# Nanobody variants against an aminodeoxychorismate lyase from a Clostridiales bacterium

## Target and site

The target is aminodeoxychorismate lyase from Clostridiales bacterium GWB2_37_7; the sequence shown may be one domain of it.

Target sequence: MTLDQVVILASIIEREAKWDKDRKTISAVFHNRLKKNMKLESCATVQYLLKDQKPDLTYEDLKVDSPYNTYMYAGLPIGPISSPGAKSIEAALYPDDVDYLFFFVSKDGSHIFSRTYEEHLNAQNKLK

The binder is a nanobody of 119 residues, numbered sequentially along the chain, as is the target.

Starting nanobody sequence: EVQLQESGGGLVQAGGSLRLSCAASGRTSRAFGEGWFRQAPGKEREFVAEIKLIGGNTYYADSVKGRFTISRDNAKNTVYLQMNSLKPEDTAVYYCAAELISSRRYYYWGQGTQVTVSS

Modelled complex:
Amino acid sequence: MTLDQVVILASIIEREAKWDKDRKTISAVFHNRLKKNMKLESCATVQYLLKDQKPDLTYEDLKVDSPYNTYMYAGLPIGPISSPGAKSIEAALYPDDVDYLFFFVSKDGSHIFSRTYEEHLNAQNKLK
Amino acid sequence: EVQLQESGGGLVQAGGSLRLSCAASGRTSRAFGEGWFRQAPGKEREFVAEIKLIGGNTYYADSVKGRFTISRDNAKNTVYLQMNSLKPEDTAVYYCAAELISSRRYYYWGQGTQVTVSS
Repeated sequence: MTLDQVVILASIIEREAKWDKDRKTISAVFHNRLKKNMKLESCATVQYLLKDQKPDLTYEDLKVDSPYNTYMYAGLPIGPISSPGAKSIEAALYPDDVDYLFFFVSKDGSHIFSRTYEEHLNAQNKLK
Repeated sequence: EVQLQESGGGLVQAGGSLRLSCAASGRTSRAFGEGWFRQAPGKEREFVAEIKLIGGNTYYADSVKGRFTISRDNAKNTVYLQMNSLKPEDTAVYYCAAELISSRRYYYWGQGTQVTVSS
């Protein structure tokens, strides 16, 4: 990855991660998606375009045609969406060595990771 | 708030077909996807099928691929699950659910509809 790509990825990790312990694993998900040419599908990239931190995006918001919109285009957005901290930059450079492709935030604020979409959906069934 | 109401469940012979419907109402513009889950007695609820509201991409559990088809009528805010070649193993309560964009979670759930497949 180029330096610019590292900064862009770190800016997404900065906005996605709630806990420091999850940064490298979240990074691994994004790295794995990039390798597979999968869309990153990060809400933070759409929220950046809308200038507001909306609590709930609508599906119309996800249709905004922009090179920042990771729901429309595979790959990294065209530029950073935040000023990433050192821990997010470190995580972008040194992701965990895992094969996860999905995550969501559990009730206690930690992230739950999955290798397949089916695992991802089934893990959500155990949450209230 | 999103409200979901399933219909179309019932008793059917093995090899038969049923079509489930899920009518959505309320603030449905906040949903990213809609899907079907099922729960057999004594088992955990499991994923069956999903359709995304943007692009119409579909995903299926391996156990139902080739037999079940999910589709959506956007004008009616209704999702359908066409279940063909039914097996006794498909017997379960089927739940419709809606996925919130911001949480990446299925957050809203219907009350469920019973499907019973007799051998």

Nothing here has been measured: structures and affinity rankings alike are computed, and whether any of these nanobodies binds is unknown.

The modelled site combines helices (including target L62, K63, Y117 and L121), a strand running from F103 to S106, and loops around D56 to T58 and E41. It offers greasy and aromatic surface beside charged groups of both signs. In the starting model, CDR1 and CDR2 of the binder face the D56 to K63 region and Y117, while CDR3 reaches from L57 to the strand and Q124.

Each variant is built from the template, the best design so far, and replaces it only if it ranks higher.

## 1. F32E/Y106F

F32, in CDR1 of the binder, sits against target L62 and Y71. Y106, in CDR3, rests on target L121, and its backbone hydrogen-bonds to Q124. The mutations give F32 a negative charge and remove the hydroxyl of Y106.

The variant underperforms the template in silico, so the starting design stays. Neither new side chain is placed reliably. A charge facing leucine and tyrosine is a likely cost, but the pair does not show which mutation matters.

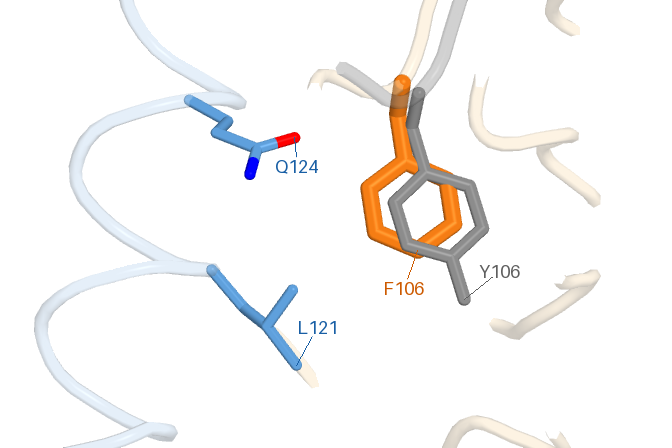
Close-up of Y106F near target L121 and Q124, with the old side chain gray, the new one orange and target residues blue. Here and below, any dashes link polar atoms that lie close in one sampled model; some don't hold up in repeat predictions, and the text doesn't count them.

## 2. R105L

R105, in CDR3, lies along target F104 and Q124, and its side chain hydrogen-bonds to the backbone of K128. Leucine keeps some greasy bulk but has no charge or hydrogen-bonding group.

Predicted affinity decreases, and the template is unchanged. The model gives no dependable position for L105. Leucine probably falls short here because it offers neither a polar group nor an aromatic face.

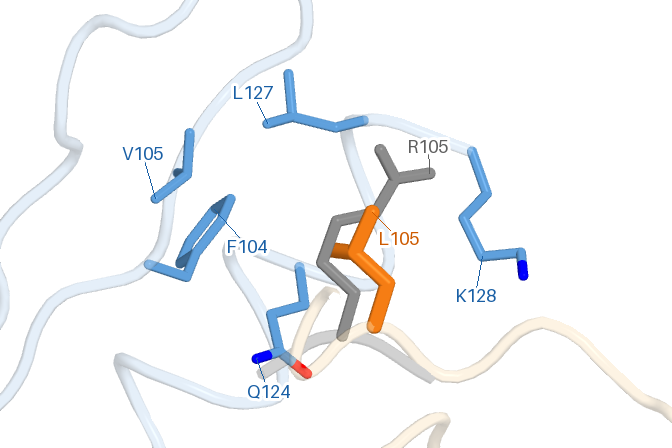
Close-up of R105L with target F104, V105, Q124, L127 and K128.

## 3. S102K/R104A

S102, in CDR3, makes only marginal contact with target C43 and P55. Its neighbor R104 does far more: a salt bridge with E16, a side-chain hydrogen bond to the backbone of E41, contact with F103 and F104, and a backbone hydrogen bond to Q124. The variant adds a positive charge at 102 and cuts the arginine back to alanine.

In silico, this variant falls far behind the template, which is kept. The new contacts cannot be read with confidence. Alanine cannot supply the arginine's charge or side-chain hydrogen bond, a plausible reason for the drop, though S102K may contribute.

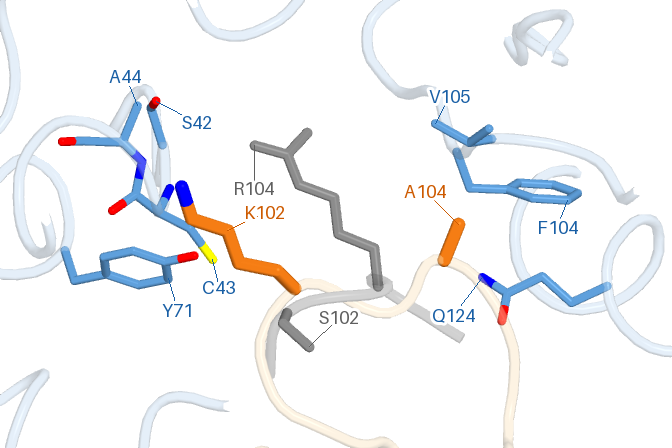
Close-up of R104A and S102K, laid onto the earlier design's pose, with target S42, C43, A44, Y71, F104, V105 and Q124.

## 4. L53V/R104L

L53, in CDR2, only grazes target Y59, and valine trims it slightly. At R104, with the contacts described above, leucine restores bulk without charge.

Predicted affinity decreases greatly, and the template remains in place. Again, the modelled positions of the new residues are uncertain. Bulk alone may not replace a charged, hydrogen-bonding side chain at 104, but L53V is not tested separately.

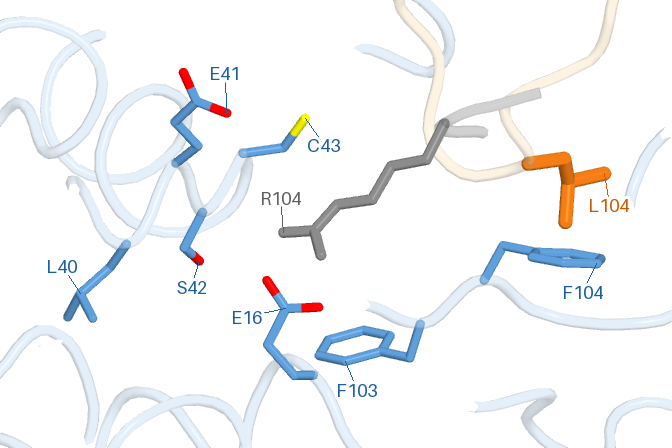
Close-up of R104L, laid onto the earlier design's pose, with target E16, L40, E41, S42, C43, F103 and F104.

## 5. I54L

I54, in CDR2, sits against target Y59, L62 and K63. Leucine has the same size and greasy character, but branches differently.

The variant outperforms the template in silico and becomes the new template. The contacts do not explain why: L54 is modelled against Y59 alone, and R105 loses its contact with Q124. A better fit of the leucine shape is possible, but only a guess.

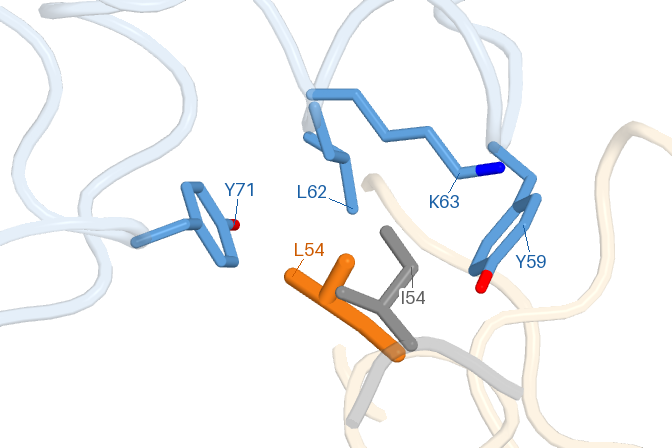
Close-up of I54L with target Y59, L62, K63 and Y71.

## 6. R105Y

In the new template, binder R105 rests on target K107, a residue of like charge, and its side chain still hydrogen-bonds to the backbone of K128. Tyrosine removes the positive charge and brings an aromatic ring.

Predicted affinity is essentially unchanged, so the template is not replaced. Y105 now sits against F104 and L127. Aromatic contact and relief from the nearby lysine plausibly offset the lost hydrogen bond.

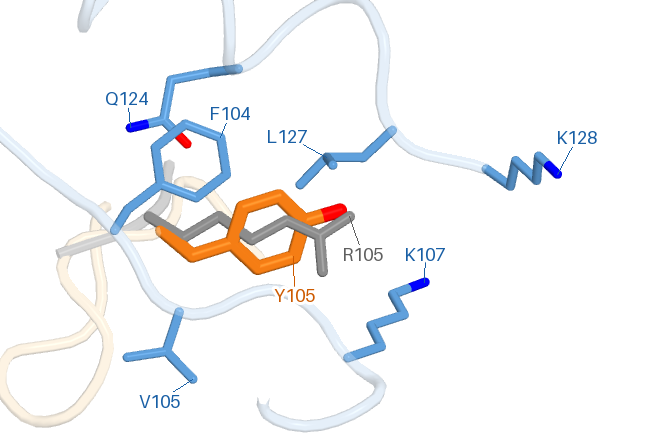
Close-up of R105Y with target F104, V105, K107, Q124, L127 and K128.

## 7. E50K/R104N

E50, in CDR2, hydrogen-bonds to target Y117 and lies against its ring. R104 still touches F103 and F104 and hydrogen-bonds to the backbone of E41 and, through its own backbone, to Q124. The salt bridge with E16 is no longer modelled. The variant reverses the charge at 50 and puts a short, neutral polar residue at 104.

It underperforms in silico, and the template carries on. Neither new residue has a trustworthy position. Asparagine is polar but shorter than arginine and uncharged, which may be too little for this spot; the share owed to E50K is unknown.

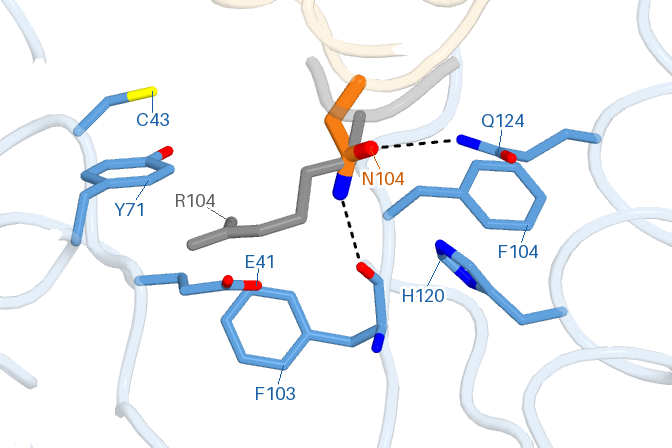
Close-up of R104N with target E41, C43, Y71, F103, F104, H120 and Q124.

## 8. E50L

This mutation tests E50 alone, exchanging its charged side chain, hydrogen-bonded to target Y117, for a greasy one of similar size.

Predicted affinity decreases, and E50 is retained. The model does not settle where L50 goes. The likely loss is the hydrogen bond to Y117, which leucine cannot make.

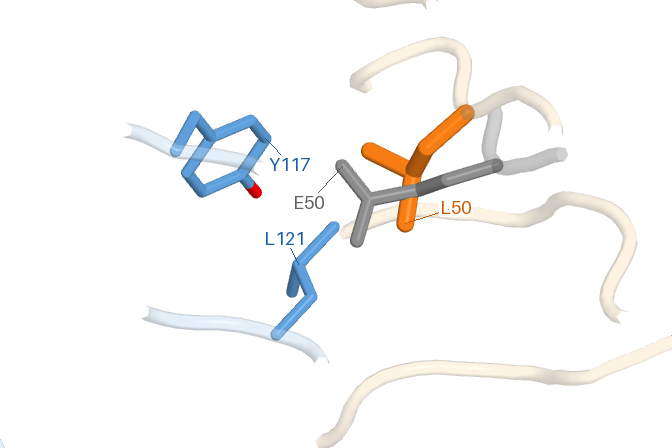
Close-up of E50L with target Y117 and L121.

## 9. R30Y/Y59W

R30, in CDR1, forms a salt bridge with target D56 and lies against it. The binder's Y59, in CDR2, rests on target Y117. The variant trades the arginine's charge for an aromatic ring and enlarges the ring at 59.

The pair performs on a par with the template in silico, so neither mutation is carried forward. Y30 spreads over D56, L57 and T58, while W59 stays on Y117. Wider contact may compensate for the lost salt bridge, though opposing effects of the two mutations could also cancel.

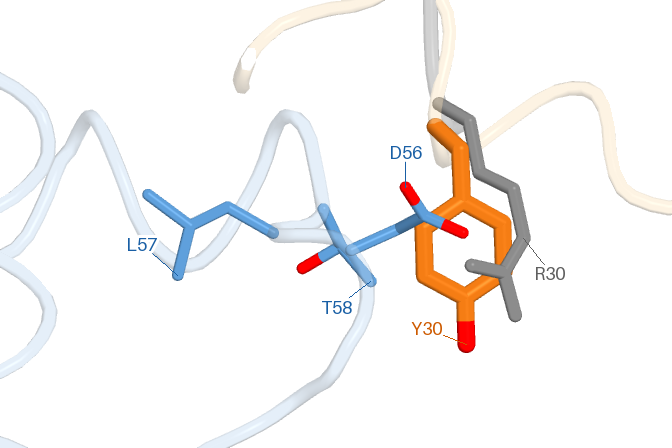
Close-up of R30Y with target D56, L57 and T58.

## 10. I101D

I101, in CDR3, reaches the target's L57, T58 and L62. Aspartate replaces this greasy side chain with a shorter, negatively charged one.

Predicted affinity drops sharply, and the template stands. D101 has no reliable modelled contacts. A charge is probably poorly suited to the space between two leucines, and D56 nearby carries the same sign.

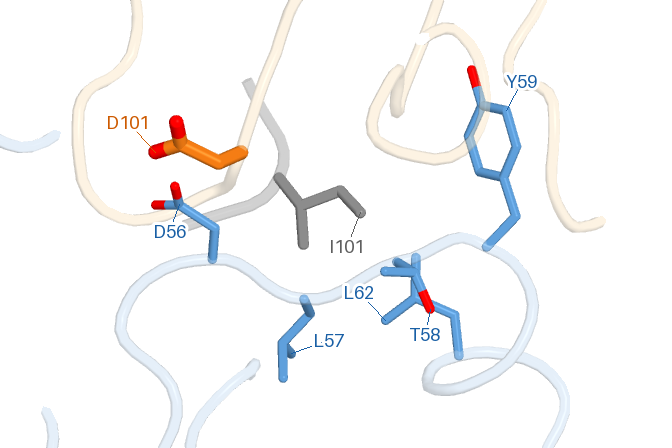
Close-up of I101D with target D56, L57, T58, Y59 and L62.

## 11. I101N

Asparagine at the same position is close in size to aspartate and polar, but carries no charge. The isoleucine it replaces makes the same contacts as before.

This variant also underperforms by a wide margin in silico, leaving the template as it was. The placement of N101 is uncertain. Polarity alone, without charge, therefore seems enough to spoil this greasy contact.

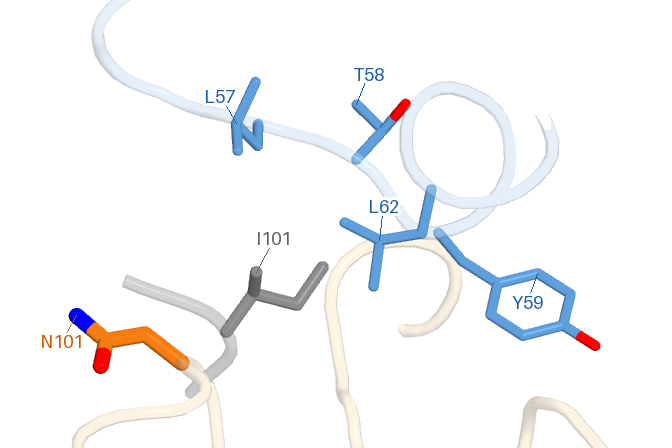
Close-up of I101N, laid onto the earlier design's pose, with target L57, T58, Y59 and L62.

## 12. F32Y/R104V

F32 still faces target L62 and Y71, and R104 keeps its contacts with E41, F103, F104 and Q124. The variant adds a hydroxyl to the ring at 32 and puts a small, greasy residue at 104.

Predicted affinity falls heavily, and the template holds. No new contact can be assigned securely. Valine lacks the arginine's charge and hydrogen-bonding side chain, a probable handicap, while the effect of F32Y remains hidden.

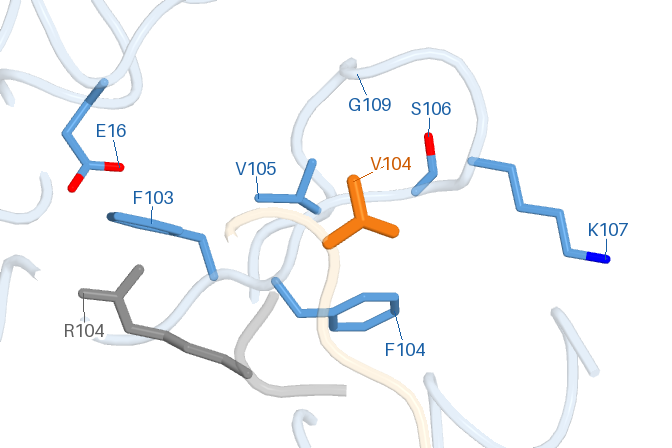
Close-up of R104V, laid onto the earlier design's pose, with target E16, F103, F104, V105, S106, K107 and G109.

## 13. R104T/Y106H

Here R104 becomes threonine, small and polar, and Y106, which rests on target L121 and hydrogen-bonds to Q124 through its backbone, becomes histidine.

The variant ranks far below the template in silico and is set aside. Both new side chains lack a dependable position. Threonine can hydrogen-bond but is much shorter than arginine and uncharged, so it may not reach the same partners; Y106H could add to the loss.

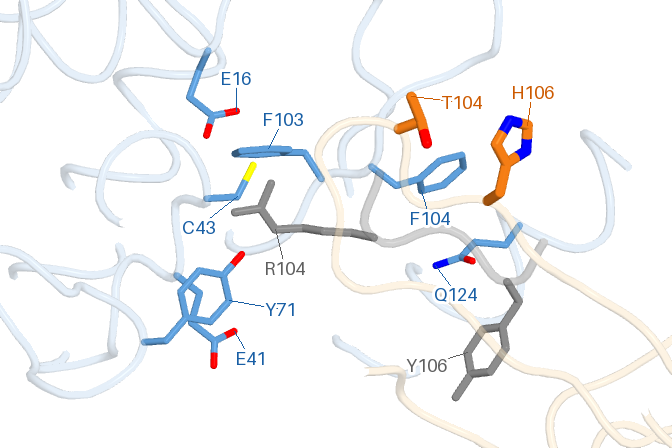
Close-up of R104T and Y106H, laid onto the earlier design's pose, with target E16, E41, C43, Y71, F103, F104 and Q124.

## 14. S29G/S102E

S29, in CDR1, touches target T58 and shares a backbone-to-backbone hydrogen bond with Y59. S102 has only slight contact with C43. Glycine removes the side chain at 29, while glutamate adds length and negative charge at 102.

Predicted affinity increases greatly, and this variant becomes the template. G29 keeps its backbone hydrogen bond. E102 rests on C43 and hydrogen-bonds to the backbone of L57, despite the like charge of D56 nearby. Elsewhere, binder R27 gains a salt bridge with D56, and L54 reaches L62 and Y71. The added hydrogen bond is a plausible contributor, but the two mutations are not separated.

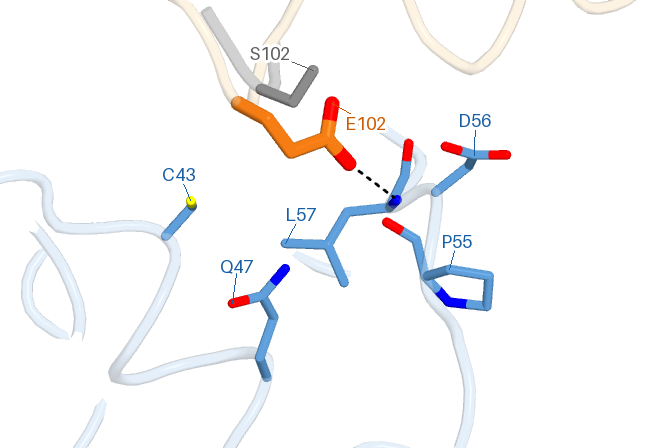
Close-up of S102E with target C43, Q47, P55, D56 and L57.

## 15. I101V/Y107F

I101 still contacts target L57, T58 and L62, and Y107, also in CDR3, lies against K107. Valine shortens the first side chain; phenylalanine strips the hydroxyl from the second.

In silico, the variant trails the template by a large margin, so both original residues stay. V101 keeps all three contacts, whereas F107 has no steady one, and E102 shifts from C43 toward D56. These changes look small beside the size of the drop, which they do not clearly explain.

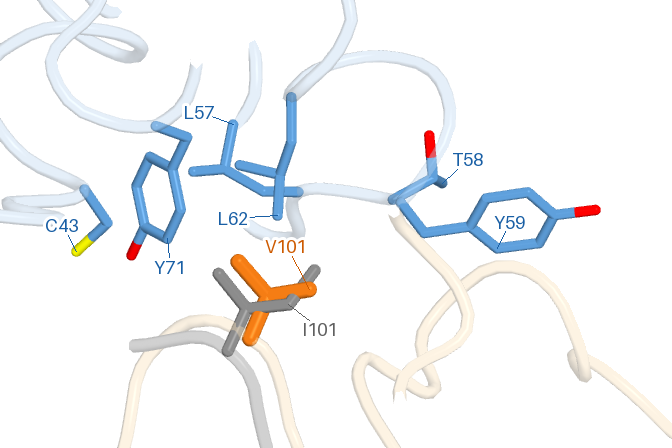
Close-up of I101V with target C43, L57, T58, Y59, L62 and Y71.

## 16. A31L/G33I

A31 and G33 are small CDR1 residues. The first has faint contact with target Y59, and the second has no steady target contact. Both mutations add greasy bulk.

Predicted affinity decreases, and the template is retained. L31 gains nothing notable, and I33 only skims Y117. R104 regains a salt bridge with E16, and K52 forms one with E41, but K52 loses its hydrogen bond to Y117 and E102 its bond to the backbone of L57. The added bulk may disturb these neighbors.

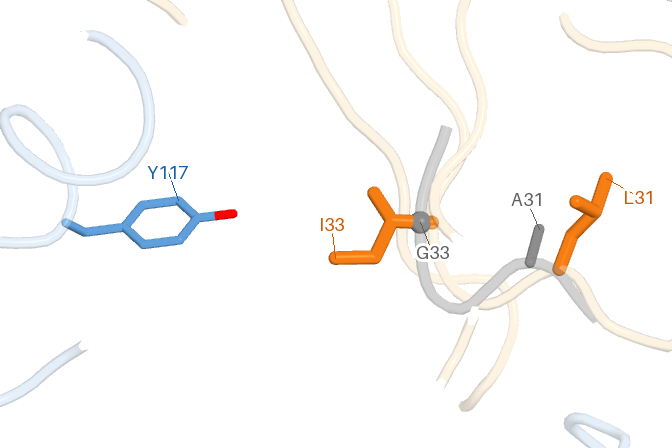
Close-up of A31L and G33I with target Y117.

## The best design

The best design overall is the S29G/S102E variant, which also carries I54L. It ranks far above the starting nanobody in silico, and its modelled interface is held with moderate confidence.

Final nanobody sequence: EVQLQESGGGLVQAGGSLRLSCAASGRTGRAFGEGWFRQAPGKEREFVAEIKLLGGNTYYADSVKGRFTISRDNAKNTVYLQMNSLKPEDTAVYYCAAELIESRRYYYWGQGTQVTVSS

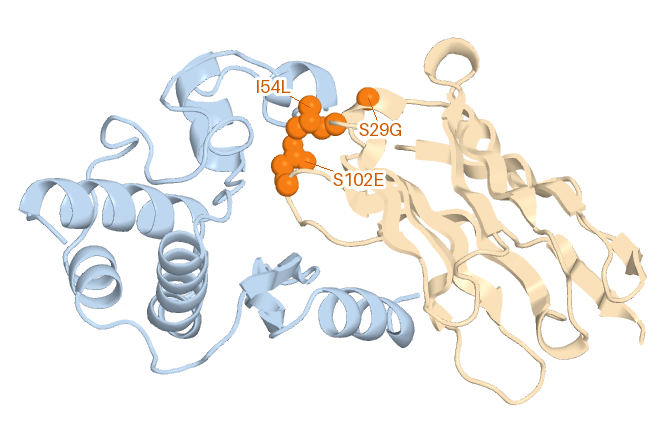
The whole final complex, with the target pale blue, the binder pale orange, and side chains that differ from the start as orange spheres.

## What this target wants from a binder

The predictions favor a greasy side chain at binder position 101, facing target L57, T58 and L62. Aspartate and asparagine each fail badly there alone; valine also fails, but only alongside Y107F. At 54, leucine is preferred to isoleucine, for reasons the contacts leave open.

Next to target Y117, the predictions favor glutamate at 50, since leucine alone is worse. Near the strand and Q124, arginine at 104 looks important: alanine, leucine, asparagine, valine and threonine all lose, though always with a second mutation. Position 105 accepts arginine or tyrosine, but not leucine.

Glutamate at 102 with glycine at 29 accompanies the largest gain, without showing which matters more. Near target D56, the arginine at 30 seems replaceable by tyrosine, at least when Y59W is also present.

The predictions advise against polar groups at 101, loss of the arginine at 104, and added bulk at 31 and 33 together. Changes at 32 and 106 appear only in losing pairs, so keeping F32 and Y106 is the cautious choice, not a proven need.